The binder covered a largely helical face of a Sel1 repeat family protein from Legionella. That surface ran from the hydrophobic L35, I38 and L39, past the acidic E42 and E48 and the aromatic F72, Y76 and Y109, to a loop holding G139 and V140.

Target sequence: MSIKIHQKELKFANDKVIMNYPKGKEYTYKDSCSLDFILYAEELFYGERYQESFKYLSIFYQSSNGSGIPQFELGYMYSTGKGVPQNYKLAIDWYMKSCSSSNNASAQYNLGIMYMKGHGVLQNNTIAHALFNLASANGVEDAAKLRDAIANKMTREQIEKAQTLASNWLKKWPIDLSN

The starting antibody Fv, numbered sequentially along each chain: VH: QVQLVQSGAEVKKPGSSVKVSCKASGGSLSNSLVSWVRQAPGQGLEWMGWILVSYGKANYAQKFQGRVIITADESSNTAYMELNSLKSEDTAVYYCAKGNYVYPGEPLRPSRSALGIWGQGTMVTVSS VL: DIVLTQTPLSLPVSLGDQASISCRSSQSLLSSDGNTQLHWYLQKPGQSPKLLIYKVSNRASGVPDRFSGSGSGTDFTLKISRVEAEDLGVYFCSQRGPKFRTTFGAGTKLELK

All structures and binding effects here were computed, and only experiments could confirm them. Each mutant was built on the best design so far, the incumbent, and compared with it.

## Mutant 1

With VH W50->G and Y55->L, binding was expected to decrease. In CDR-H2, W50 had covered target L35 and L39, while Y55 lay against I38, F60, S67, I69 and P70 and hydrogen-bonded to E42. The mutant could not be placed reliably. Losing both rings and the hydroxyl probably left this patch poorly filled.

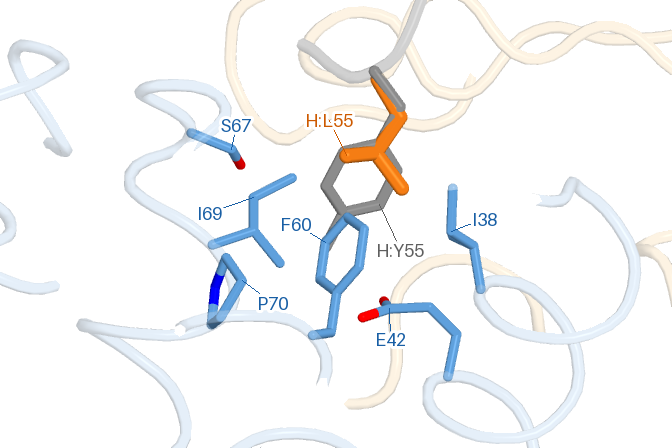
VH Y55->L, laid onto the earlier pose near target I38, E42 and I69, with the old side chain gray, the new one orange and target residues blue. The close-ups each come from a single predicted structure, whose polar contacts are dashed; the discussion ignores those that don't recur across predictions.

## Mutant 2

For VH S54->F, Y55->S and R112->Y, predicted binding went down. S54 had touched target I69, and R112, in CDR-H3, had formed a salt bridge with E42 and rested on Y46. No dependable pose emerged. Removing both partners of E42 was a plausible cause, though the added bulk at VH 54 may have contributed.

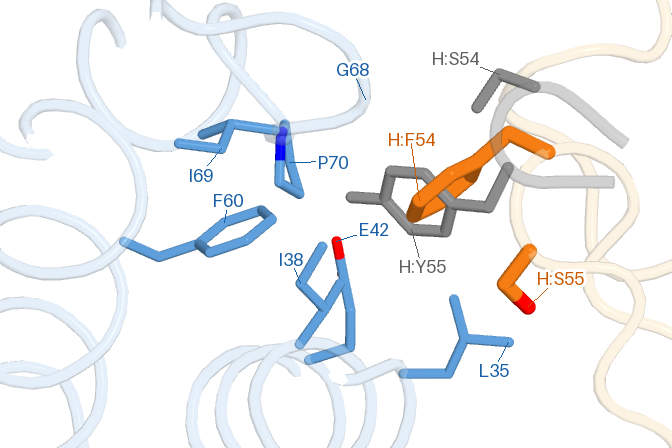
VH Y55->S and S54->F near target I38, E42 and I69.

## Mutant 3

The VH Y55->V, R112->N mutant had a looser modelled hold than the incumbent. Its placement was also uncertain. Valine could not replace the tyrosine's hydrogen bond to target E42, and the short, neutral asparagine could not replace the salt bridge.

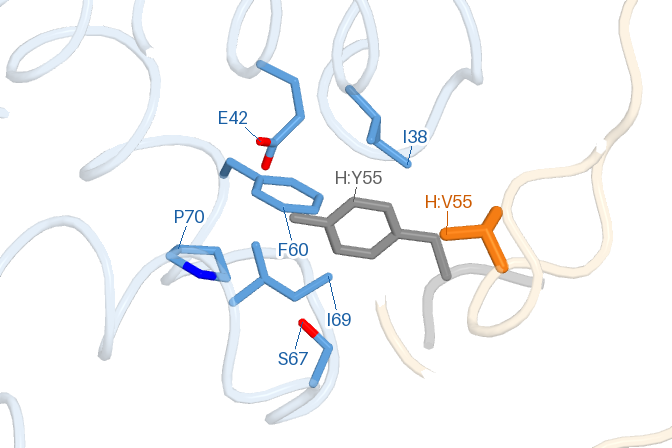
VH Y55->V near target I38, E42 and P70.

## Mutant 4

VH Y55->R with VL P98->A made for a much worse predicted binder. P98, in CDR-L3, had only grazed target E43. Arginine might in principle have paired with target E42, but no credible pose resulted. The largely nonpolar surroundings probably suited a ring better than a charge, although the VL mutation could not be ruled out.

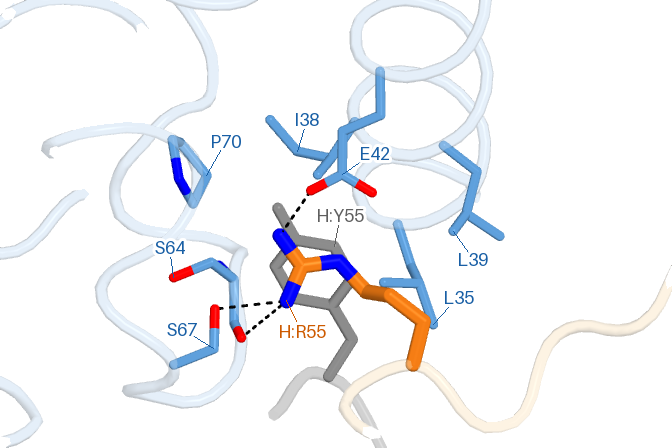
VH Y55->R near target I38, L39 and E42.

## Mutant 5

Introducing VH N31->W and E106->K sharply lowered predicted affinity. N31, in CDR-H1, had touched target I69 and hydrogen-bonded to N104, while E106, in CDR-H3, only skimmed Y109 and I113. With no trustworthy pose, crowding by tryptophan and the charge reversal both remained possible causes.

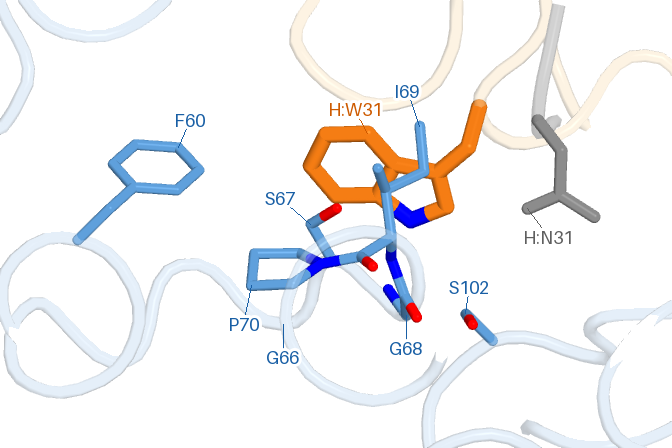
VH N31->W, laid onto the earlier pose near target S67, I69 and P70.

## Mutant 6

VH E106->K with P110->R was computed to bind far more weakly. P110 had sat against target F72, and the mutant again lacked a settled pose. Arginine traded a compact, rigid contact for a long, charged one. The lysine shared with the previous mutant also cast suspicion on positive charge at VH 106.

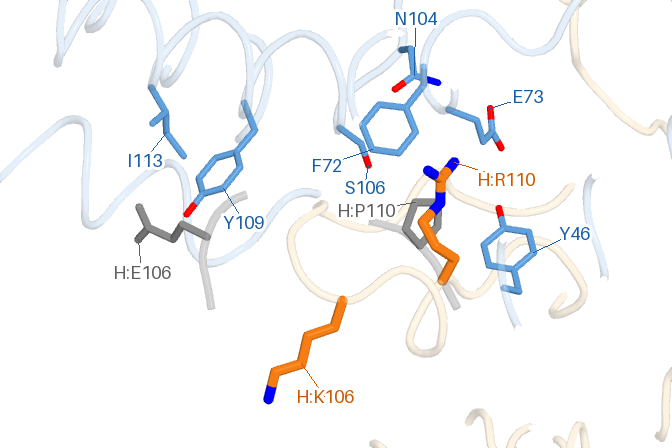
VH P110->R and E106->K near target F72, Y109 and I113.

## Mutant 7

With VH P107->F and L108->F, binding was expected to increase greatly, and this mutant became the incumbent. P107 had met target Y76 and T80, and F107 extended to S79, N110, I113 and M114 as well. F108 kept leucine's contacts with target S106 and Y109 and its backbone hydrogen bond to N110, and added V140. The rings probably buried more surface, though their shares could not be separated.

Nearby, VH Y103 gained contact with target Y109 and a hydrogen bond to D142. VH E106 formed a salt bridge with target K117, suggesting why lysine had been a poor fit there.

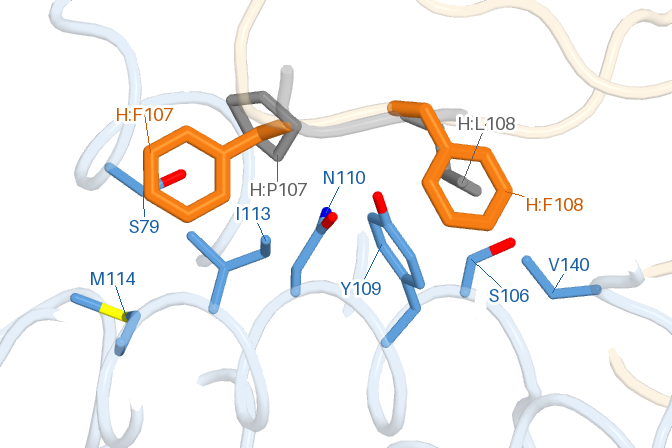
VH P107->F and L108->F near target Y109, I113, M114 and V140.

## Mutant 8

For VH G26->Q and R112->Q, predicted binding fell steeply. Q26 lost the backbone hydrogen bond that glycine had made with target G139 and only brushed E141. Q112 stayed on target Y46 but gave up the E42 salt bridge. Either loss could have mattered, and VH R109 also slipped off target F72.

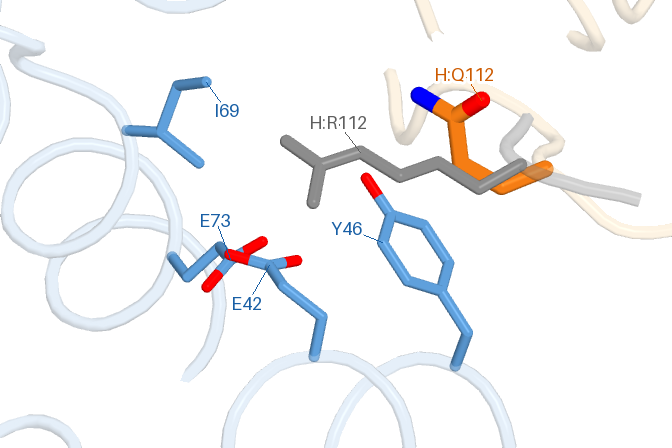
VH R112->Q near target E42 and Y46.

## Mutant 9

With VH S54->D, VH R112->L and VL S32->R, the modelled hold was looser than the incumbent's. D54 still touched target I69. L112 kept target Y46 but, like glutamine, could not form the E42 salt bridge. R32, in CDR-L1, put a positive charge beside target R49, which serine had scarcely reached. Both electrostatic changes probably hurt.

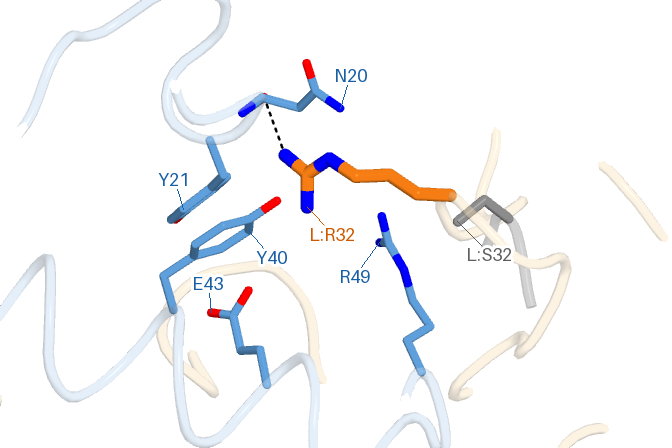
VL S32->R near target E43 and R49.

## Mutant 10

VL S32->E with D33->G made for an essentially unchanged predicted binder, and the incumbent stayed. E32 sat near the like-charged target E52, and G33 gave up aspartate's contact with R49. That so little followed suggested a tolerant edge of the interface.

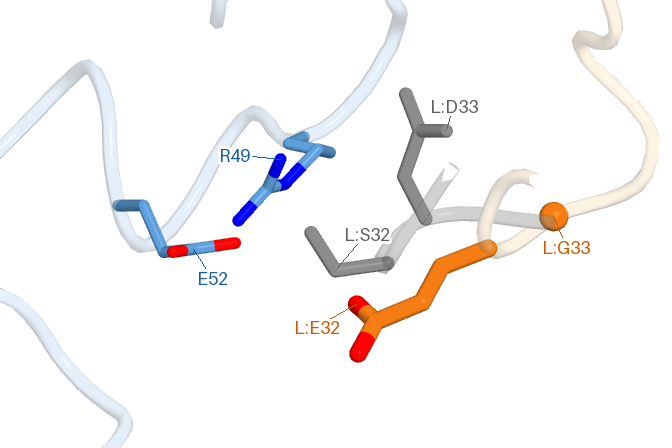
VL S32->E and D33->G near target R49 and E52, with the old binder laid onto the new pose.

## Mutant 11

Introducing VH F108->V, VH P110->Y and VL Q37->F raised predicted affinity, and all were carried forward. V108 lost target V140 but kept S106, Y109 and the backbone bond to N110. Y110 only grazed target Y46 and S106, whereas proline had rested on Y46 and F72. F37, in CDR-L1, settled against target G47 and E48, where glutamine had made no lasting contact.

VH Y101 and Y103 took up target V140, although Y103 lost its bond to D142. The new contacts may have outweighed the losses, but no single mutation could be credited.

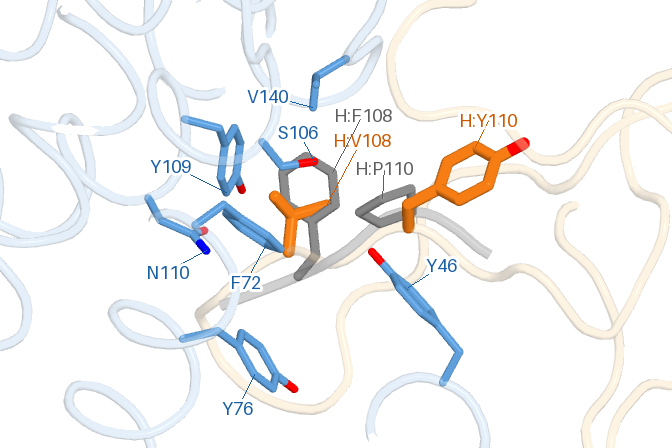
VH F108->V and P110->Y near target Y46, F72, Y109 and V140.

## Mutant 12

VH F107->P with R109->M was computed to bind far more weakly, and its pose was unresolved. Proline removed the ring that had reached target I113 and M114. R109 had lain along target F72 and Y76 while pairing with E48. Methionine could supply the nonpolar length but not the charge.

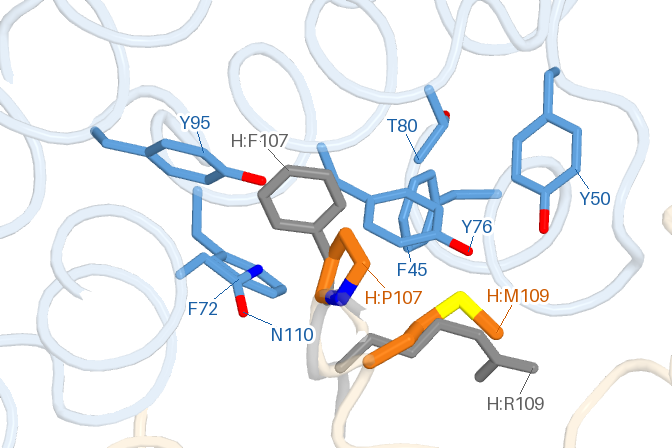
VH F107->P and R109->M near target F72, Y76 and T80.

## Mutant 13

With VH V108->F and VL F37->Y, binding was expected to decrease greatly. F108 made the same contacts as valine and did not recover target V140, while VH Y101 lost G139 and V140. Y37 no longer sat snugly on target G47 and E48, perhaps because its hydroxyl did not fit. Phenylalanine at VH 108 had served in an earlier incumbent, so any harm from it probably depended on its neighbours.

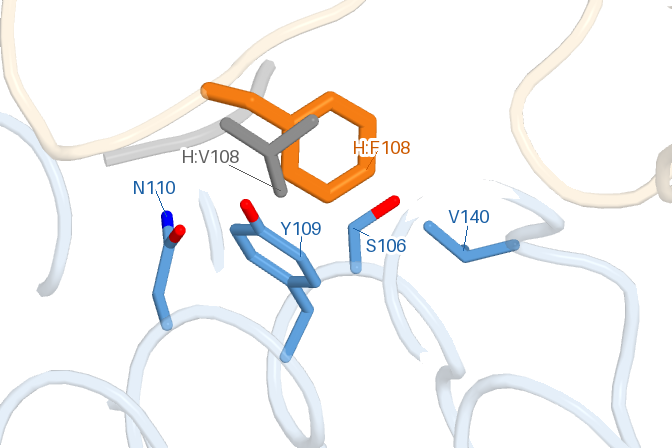
VH V108->F near target S106, Y109 and V140.

## Mutant 14

For VH F107->D and VL R96->G, predicted binding dropped a long way. The pose shifted, leaving D107 against target Y46, and VH E106 lost target I113, K117 and H119. A small, charged residue probably could not fill the ring's site. VL 96 had no stable target contact before or after, though glycine might have loosened CDR-L3.

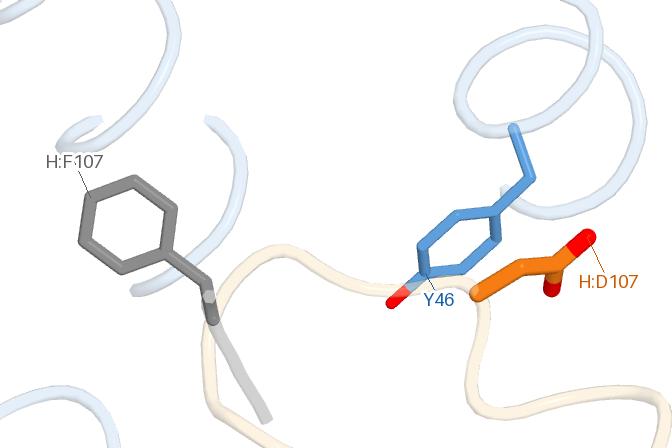
VH F107->D near target Y46, with the old binder laid onto the new pose.

## Mutant 15

With VH E106->D, VH Y110->W and VL R96->Q, the modelled hold was much looser than the incumbent's. The shorter D106 kept the salt bridge to target K117 but lost I113 and the H119 hydrogen bond, suggesting that reach mattered as well as charge. W110 gained firmer contact with target Y46 and F72. Q96 made no steady contact, so an indirect effect remained possible.

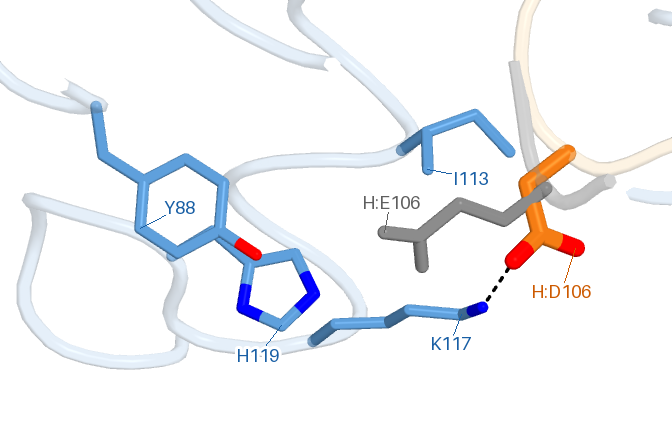
VH E106->D near target I113, K117 and H119.

## Mutant 16

VH P104->D with VL P98->E made for a better predicted binder, and both were kept. P104, in CDR-H3, had only skimmed target Y76, whereas D104 formed a salt bridge with K82. VH Y103 regained its bond to target D142 while leaving V140. E98, like proline, hardly reached target E43. The salt bridge was the likelier source of the gain, though it was never tested alone.

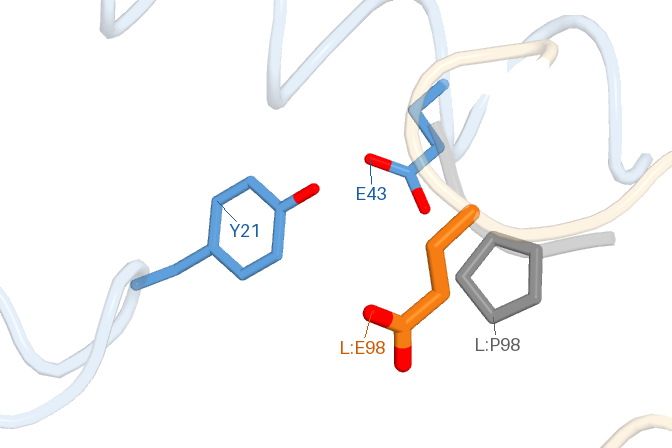
VL P98->E near target Y21 and E43.

## The best design

Mutant 16 was the best overall and was predicted to bind far better than the start. It carried VH P104->D, P107->F, L108->V and P110->Y, with VL Q37->F and P98->E.

Final sequence: VH: QVQLVQSGAEVKKPGSSVKVSCKASGGSLSNSLVSWVRQAPGQGLEWMGWILVSYGKANYAQKFQGRVIITADESSNTAYMELNSLKSEDTAVYYCAKGNYVYDGEFVRYSRSALGIWGQGTMVTVSS VL: DIVLTQTPLSLPVSLGDQASISCRSSQSLLSSDGNTFLHWYLQKPGQSPKLLIYKVSNRASGVPDRFSGSGSGTDFTLKISRVEAEDLGVYFCSQRGEKFRTTFGAGTKLELK

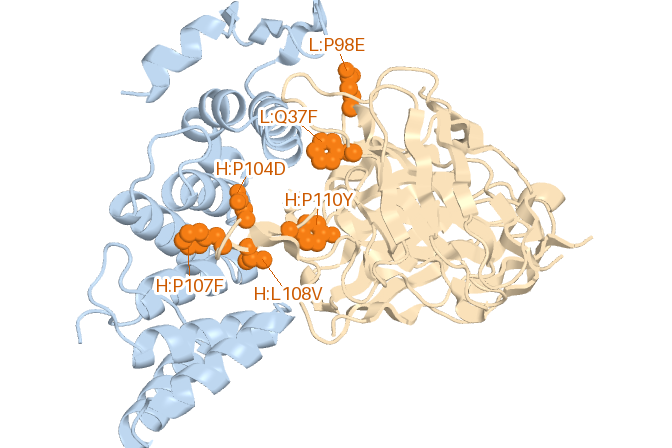
The final complex, with the target pale blue, the binder pale orange and side chains that differ from the start as orange spheres.

## What the target wanted

The predictions favored a CDR-H3 with a nonpolar centre and charged flanks. Phenylalanine at VH 107 covered target T80, I113 and M114, and a hydrophobic residue at VH 108, valine in the best design, met Y109 while its backbone bonded to N110. Around them, VH D104 and E106 paired with target K82 and K117, and VH R109 and R112 with E48 and E42. Outside that loop, the models favored tyrosine at VH 55, for the target I38 and I69 patch and E42, and phenylalanine at VL 37, over target G47.

The changes to avoid were replacing VH Y55, removing either arginine, shortening or reversing VH E106, and putting a small or charged residue at VH 107. Positive charge beside target R49 also looked unfavorable. Because every mutant combined mutations, these preferences remained inferences.